# Recognition of a metallo-beta-lactamase domain by a nanobody

The target is a bacterial metallo-beta-lactamase domain-containing protein.

Target sequence: MEVFFPGSSKVDRRFAVEFVELREREPTLVGPASVTPFVVKHASGAPAYALRVEYGERVISYSGDTEWTESLVDAARGADLFVCEAYFFEKKIKYHLDYQTLRENRHRLDCRRVVLTHMKADMLHRHDEADMECAHDGLVITL

Starting nanobody, numbered sequentially along the chain: DVQLVESGGGLVQPGGSLRLSCAASESISGISLMAWYRQGPGEQRELVAVITKIGLTNYADSVKGRFTISRDNAKNMVYLLMSNLRPEDTAVYYCNRYGFGPWGQGTQVTVSS

The predicted pose of the binder on its target:
């Protein structure tokens, strides 16, 4: 976990931290980027979001922790990269997306590239059986 | 570089409507964020509305509910429909890519009784 810098020092070598409230499906401008949240299906006291980030001419979307939900189709639309949870290979548990469900719906994701993340041991041990790209420590993607 | 030409401004009474147009010299279909800005007399240029590549929008609080931004990628056009205009909407309106520096001439909107 990285250390936050709000109020710690005003030297020019430190990053300022600003908190910005996101509203569903409203692009919020964060410096040179926009961030748009999409409500997804995860149990909590507050809405869980997938995020769509637009920076320059590039679009990156992130599923967050979620079951399959139609919001993911909208979040991923036109993205250069969609980083998506695949918690288990085929085991279905509430509030998490498994690889099998994601694969069955891949054709609905209008994005250039999907990379799977947030994989438990079951999914990690079977990643060679997946026909979708899995993330790993140290993966660098250039868009 | 892409040149953007604003048009559609004019003199209108309070409560009136105008539709501003922004014509791009090159394709905007790949441009993620297009925006309208305005600059009133002696004021700094401010962001009025933004539209993403897939048509999601956001607005300055002062115009929310009254203004509508839209884009037509096939025609290389961005629009700003302004309704229920107020004297404080008087400004030169500019179209640009969000975060990009060069500005066109803009189009003057004057709301006066």
């Amino acid at each position: 976990m990285e250390v936050f810098f709000p109020g710690s020092s005003k030297v020019d070598r430190r990053f300022a931290v600003e908190f910005v409230e996101l509203r569903e499906r409203e692009p919020t401008l964060v410096g040179p980027a926009s961030v748009t949240p999409f409500v997804v299906k995860h149990a909590s006291g507050a809405p869980a979001y997938a995020l769509r980030v637009e920076y320059g001419e590039r679009v990156i979307s992130y599923s967050g922790d979620t079951e399959w939900t139609e919001s993911l189709v909208d979040a991923a639309r036109g993205a250069d990269l969609f980083v998506c949870e695949a918690y288990f290979f085929e085991k279905k548990i509430k509030y998490h997306l498994d690889y099998q469900t994601l694969r069955e719906n891949r054709h609905r994701l209008d994005c250039r590239r999907v990379v799977l993340t947030h994989m438990k041991a079951d999914m990690l041990h079977r990643h060679d059986e997946a026909d979708m790209e899995c993330a790993h420590d140290g993966l660098v993607i250039t868009l | 570089d892409v040149q953007l030409v604003e048009s559609g401004g004019g003199l209108v009474q309070p409560g009136g409507s105008l539709r501003l147009s922004c014509a791009a010299s090159e394709s905007i279909s790949g441009i993620s964020l297009m925006a309208w800005y305005r600059q009133g007399p002696g004021e700094q240029r401010e962001l009025v509305a933004v539209i993403t590549k897939i048509g999601l929008t956001n607005y300055a609080d002062s115009v929310k509910g009254r203004f509508t931004i839209s884009r037509d990628n096939a025609k290389n056009m961005v629009y700003l429909l302004m309704s229920n205009l107020r004297p404080e909407d008087t400004a030169v309106y500019y179209c640009n890519r969000y975060g990009f520096g060069p500005w066109g001439q803009g189009t003057q909107v004057t709301v006066s009784s």

Every structure and effect described here comes from computational prediction rather than measurement.

## 1. Ser32Ala and Tyr98Asp

Compared with the starting design, Ser32Ala with Tyr98Asp is predicted to reduce affinity sharply. In the starting binder, Ser32 in CDR1 hydrogen-bonds to target Glu54, while Tyr98 in CDR3 rests on target Leu29 and Pro32 and hydrogen-bonds to the backbone of Gly31. The variant cannot be placed reliably. Alanine lacks the hydroxyl and aspartate brings charge to a nonpolar patch, so either could be responsible.

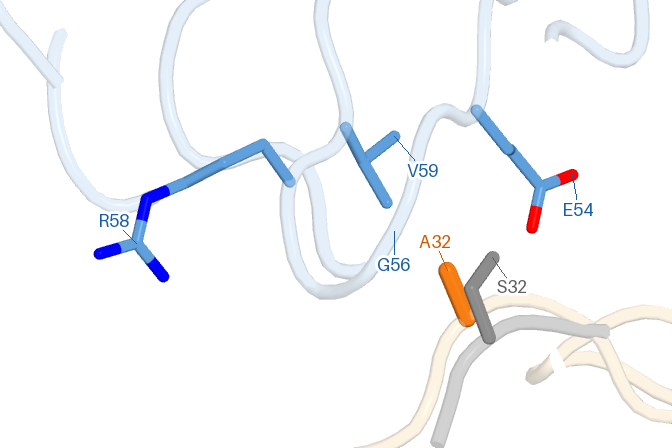
Ser32Ala near target Glu54, Gly56 and Val59, with the old side chain gray, the new one orange and target residues blue. Only one of the repeated predictions is pictured each time, with dashes for its possible hydrogen bonds; the discussion ignores those that don't recur across predictions.

## 2. Gly30Leu, Asn58Thr and Tyr98Gln

The binder is modified through Gly30Leu, Asn58Thr and Tyr98Gln, and its predicted affinity falls steeply. Binder Gly30 only grazes target Glu57, but Asn58 in CDR2 lies against target Pro27 and hydrogen-bonds to its backbone. No dependable complex emerges. Glutamine offers no ring to cover target Leu29 and Pro32, a plausible cost that cannot be separated from the other changes.

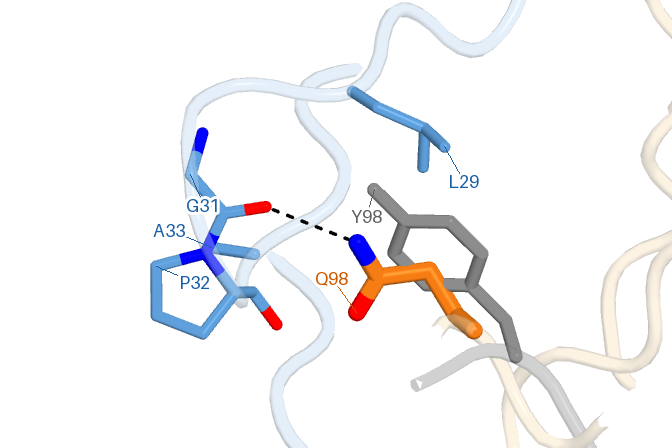
Tyr98Gln beside target Leu29, Gly31 and Pro32.

## 3. Thr57Val and Tyr98Leu

Thr57Val with Tyr98Leu weakens predicted binding. Binder Thr57 only brushes target Glu26 and Pro27, and valine is similar in shape, so suspicion falls on position 98. The binding mode is uncertain, but the result hints that hydrophobicity alone does not replace tyrosine. The starting sequence remains the working design.

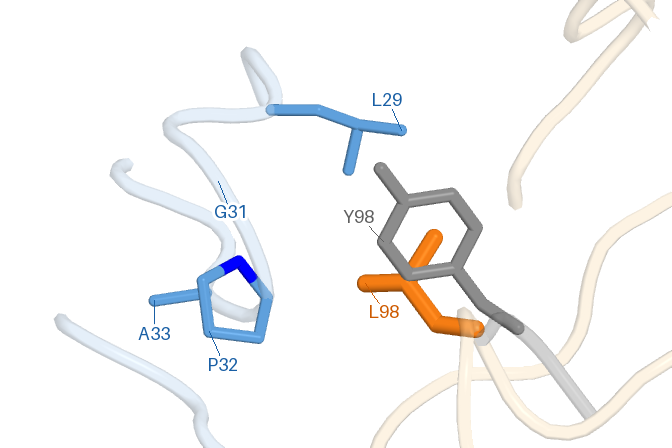
Tyr98Leu beside target Leu29, Gly31 and Pro32.

## 4. Ile31Tyr and Gly99Asn

As a result of Ile31Tyr and Gly99Asn, predicted affinity increases. Binder Ile31 scarcely reaches Glu57 in a target loop, whereas Tyr31 lies against it. Gly99 has no stable partner, whereas Asn99 meets target Pro32 beside the binder's Tyr98. Both larger side chains appear to extend the interface, though their shares of the gain are unknown. This variant becomes the working design.

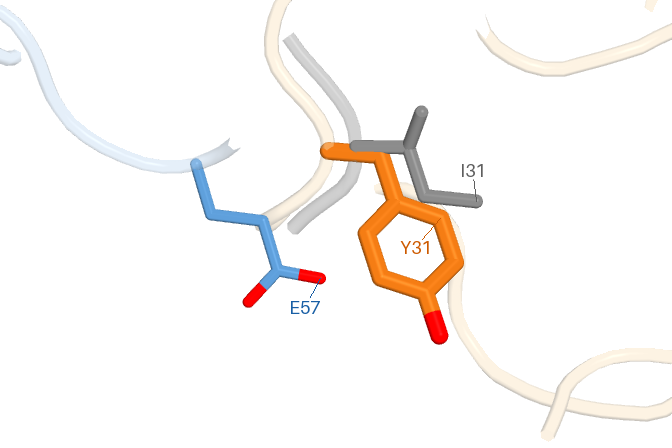
Ile31Tyr beside target Glu57.

## 5. Thr57Pro and Tyr98Asp

Relative to the new working design, Thr57Pro with Tyr98Asp is expected to lower affinity greatly. The model finds no convincing placement. Proline constrains the CDR2 backbone at a marginal contact, while aspartate again removes the ring covering target Leu29 and Pro32. Two large losses now share Tyr98Asp, making it the likelier cause.

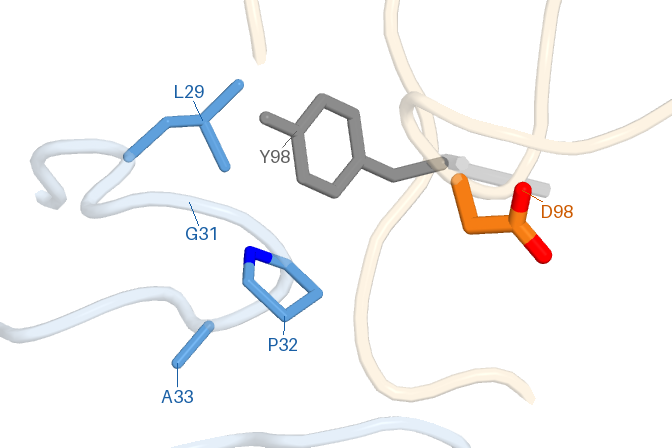
Tyr98Asp beside target Leu29, Gly31 and Pro32.

## 6. Val50Trp and Thr52Tyr

Val50Trp and Thr52Tyr alter CDR2, and predicted affinity drops markedly. In the working design, Val50 touches target Leu29, and Thr52 fits against target Pro27 and Glu54. Two aromatic rings may crowd a space suited to compact side chains, although the variant's structure is too uncertain to show this.

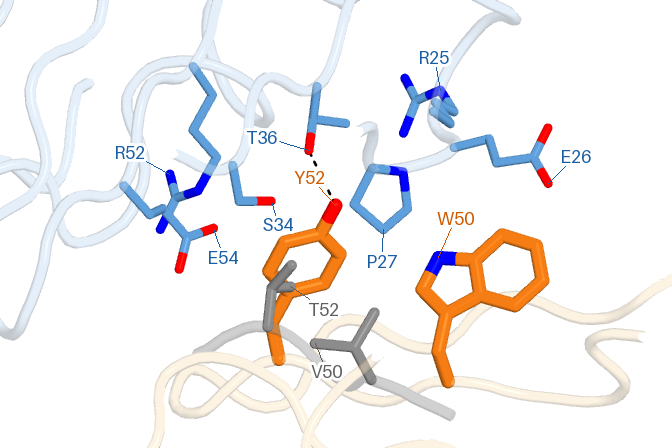
Thr52Tyr and Val50Trp near target Pro27, Ser34, Thr36 and Glu54.

## 7. Tyr31Val and Arg97Ser

Tyr31Val with Arg97Ser greatly reduces predicted binding. Both original residues engage target Glu57, Tyr31 by packing and Arg97 in CDR3 through a salt bridge. No reliable complex is obtained. Valine has less reach and serine has no charge, so the pair probably loosens both holds on this glutamate.

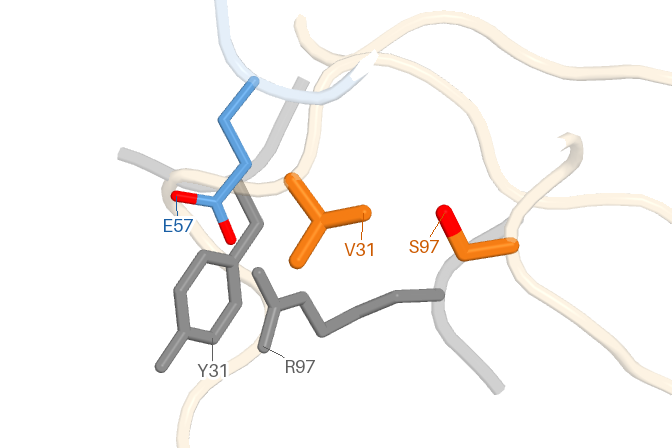
Tyr31Val and Arg97Ser around target Glu57.

## 8. Ser32Pro and Val50Gly

With Ser32Pro and Val50Gly, computed affinity decreases substantially. Proline removes the hydroxyl that bonds to target Glu54 and restricts the CDR1 backbone, while glycine removes the side chain touching target Leu29. Either could matter, and the model settles on no clear arrangement.

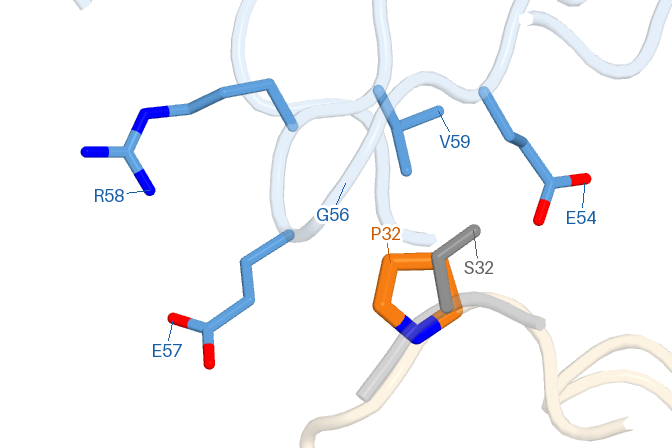
Ser32Pro near target Glu54, Gly56 and Glu57.

## 9. Tyr31Val and Tyr98His

Tyr31Val with Tyr98His is predicted to reduce affinity relative to the working design. His98 preserves the packing on target Leu29 and Pro32 and the hydrogen bond to the Gly31 backbone, but binder Val31 hardly reaches target Glu57.

Elsewhere, binder Leu47 replaces Val50 against target Leu29, Lys53 loses its backbone hydrogen bond to target Glu54, and Asn58 leaves target Glu26. The loss may therefore reflect the shorter residue 31 and a shift across CDR2.

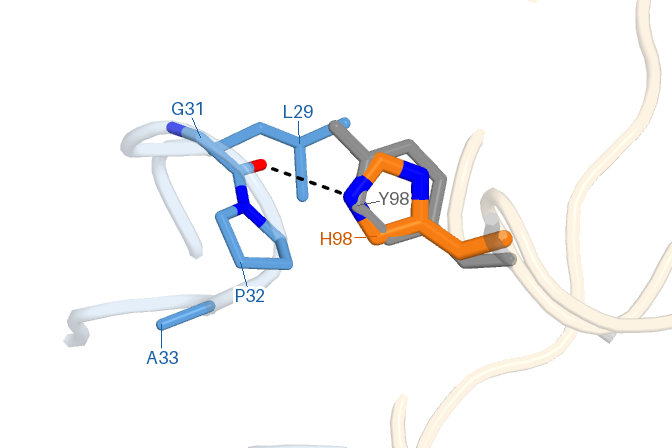
Tyr98His beside target Leu29, Gly31 and Pro32.

## 10. Ser32Glu, Leu56Arg and Asn58His

The binder receives Ser32Glu, Leu56Arg and Asn58His, and its expected affinity falls sharply. Glu32 puts an acid where serine bonds to target Glu54. Arg56 puts a positive charge where leucine contacts target Arg25, Pro27 and Phe38. His58 replaces the asparagine bonded to the target's Pro27 backbone. Repulsion between like charges is a reasonable inference, but there is no trustworthy structure to confirm it.

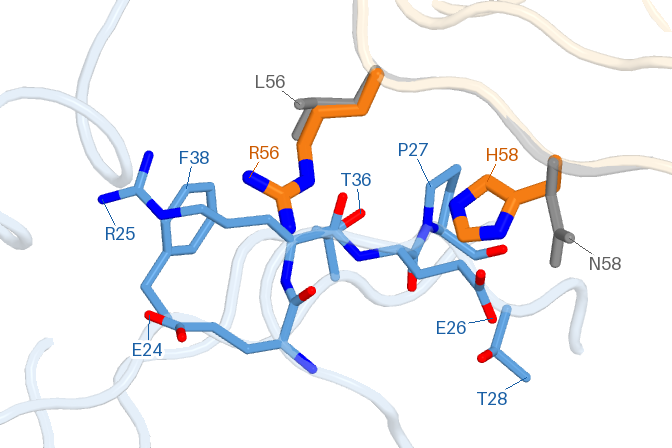
Leu56Arg and Asn58His near target Arg25, Pro27 and Phe38, with the variant laid onto the earlier design's pose.

## 11. Gly30Pro and Tyr31Asn

Gly30Pro with Tyr31Asn diminishes modelled binding. Pro30 loses glycine's faint contact with target Glu57. Asn31 hydrogen-bonds to that glutamate's backbone and packs against it and target Val59, while binder Ser29 also reaches Glu57.

However, binder Ser32 and Lys53 lose their hydrogen bonds to target Glu54, and Val50 leaves target Leu29. The local gains seem not to repay these wider losses.

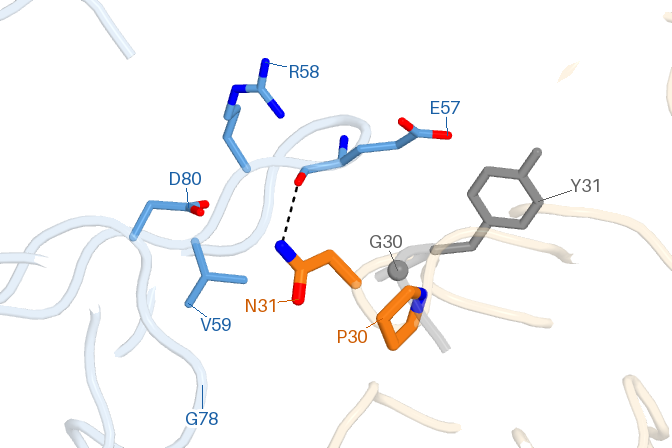
Tyr31Asn and Gly30Pro near target Glu57 and Val59.

## 12. Ser32Ala, Thr57Pro and Asn58Trp

Following Ser32Ala, Thr57Pro and Asn58Trp, predicted affinity increases. Ala32 trades the hydrogen bond to target Glu54 for packing against Glu57, and binder Leu33 now contacts Glu54. Pro57 stays peripheral, just brushing target Pro27, and binder Leu56 leaves target Phe38. Trp58 gives up asparagine's contacts with target Glu26 and Pro27 to lie on Leu29.

A broad ring over that leucine is an attractive explanation, but no change is isolated. Ala32 and Pro57 are evidently tolerated here, which further implicates Tyr98Asp in variants 1 and 5. All three changes enter the working design.

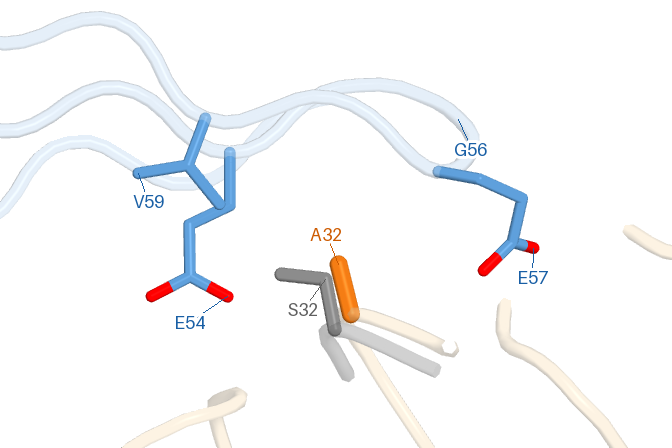
Ser32Ala near target Glu54, Gly56 and Glu57.

## 13. Tyr31Thr and Arg97Trp

Against this working design, Tyr31Thr with Arg97Trp is predicted to weaken binding considerably. The complex cannot be modelled with confidence. Threonine is much smaller than the tyrosine lying on target Glu57, and tryptophan cannot form arginine's salt bridge. As in variant 7, the loss accompanies replacing both residues, and bulk at 97 seems no substitute for charge.

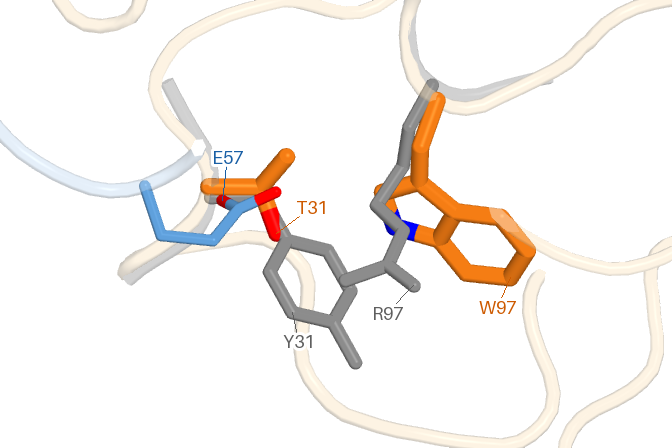
Tyr31Thr and Arg97Trp around target Glu57, with the variant laid onto the earlier design's pose.

## 14. Ala32Lys and Asn99Val

Ala32Lys and Asn99Val are introduced, and computed affinity falls steeply. Binder Ala32 sits against target Glu57, and Asn99 against target Pro32. Lysine might seem suited to the nearby acids and valine to the proline, yet no credible placement results. Position 32 may lack room for a long side chain, though Val99 could also be responsible.

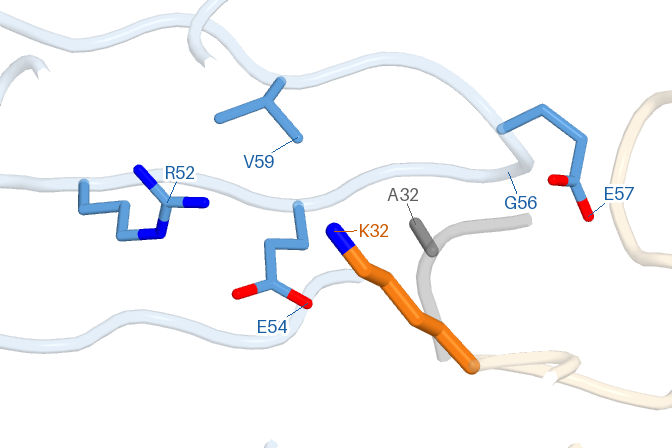
Ala32Lys near target Arg52, Glu54 and Glu57.

## 15. Val50Met and Lys53Arg

Val50Met with Lys53Arg reduces predicted binding. Met50 keeps the contact with target Leu29 and adds Pro27. Arg53 keeps its backbone hydrogen bond to target Glu54, bonds to the backbones of Glu57 and Gly78, packs against Val59 and forms a salt bridge with Asp80. These richer contacts do not explain the decline, and the working design stands.

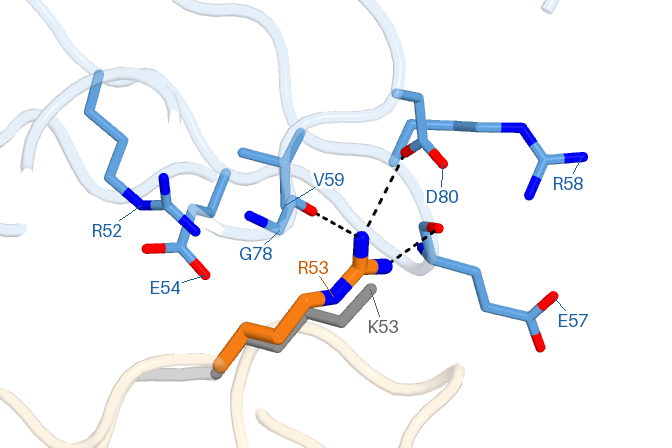
Lys53Arg among target Glu54, Glu57, Val59, Gly78 and Asp80.

## 16. Tyr31Arg, Thr52Ser and Tyr98Phe

As a result of Tyr31Arg, Thr52Ser and Tyr98Phe, expected affinity decreases greatly. Arginine replaces the ring on target Glu57, serine removes a methyl group beside target Pro27 and Glu54, and phenylalanine drops the hydroxyl from the residue bonded to the target's Gly31 backbone. Even modest losses could add up, but the binding mode is unresolved and no single cause can be assigned.

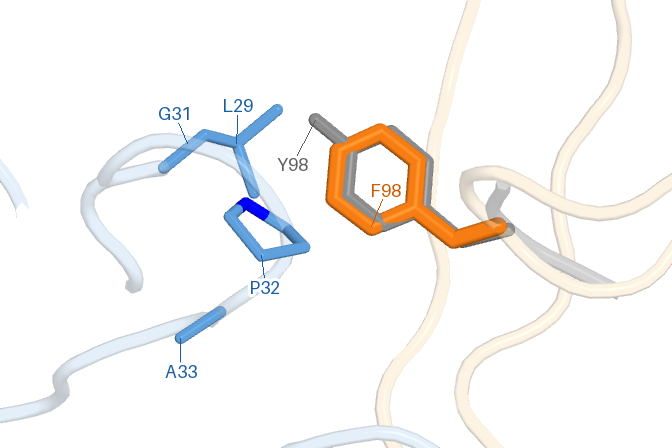
Tyr98Phe beside target Leu29, Gly31 and Pro32.

## What the target wants from a binder

Variant 12 is the best design, carrying Ile31Tyr, Ser32Ala, Thr57Pro, Asn58Trp and Gly99Asn. It is predicted to bind far better than the starting nanobody, with moderate confidence in the modelled interface.

Final sequence: DVQLVESGGGLVQPGGSLRLSCAASESISGYALMAWYRQGPGEQRELVAVITKIGLPWYADSVKGRFTISRDNAKNMVYLLMSNLRPEDTAVYYCNRYNFGPWGQGTQVTVSS

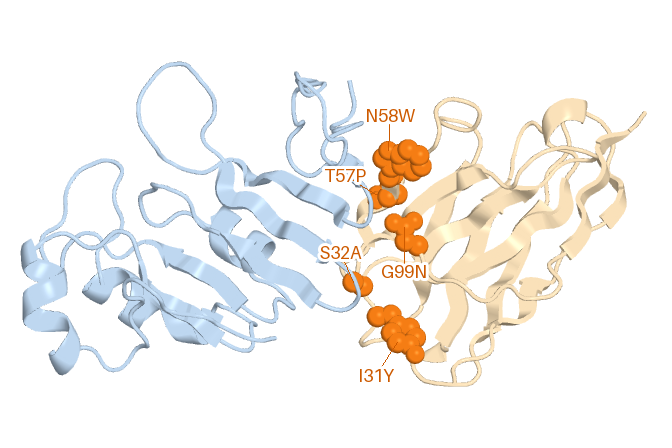
The final complex, with the target pale blue, the binder pale orange and side chains that differ from the start as orange spheres.

The predictions favor covering the target's nonpolar Leu29 and Pro32. Binder Val50, Trp58 and Tyr98 share the leucine, while Tyr98 and Asn99 meet the proline. Tyr98 also hydrogen-bonds to the target's Gly31 backbone, and every variant replacing it fares worse, though always alongside other changes.

At target Glu57, they favor an aromatic residue at binder position 31, a small one at 32 and a positive charge at 97. Target Glu54 takes a backbone hydrogen bond from Lys53 and packing from Leu33 and the compact Thr52. Aliphatic side chains complete the interface, with Ile54 against target Arg52 and Arg77, and Leu56 against target Arg25 and Pro27.

The predictions disfavor combinations that remove Tyr31 or Arg97, put aspartate at 98, place long charged residues at 32 or 56, or enlarge 50 and 52 together. Because every variant combines changes, these preferences remain inferences, and extra contacts alone do not assure stronger predicted binding.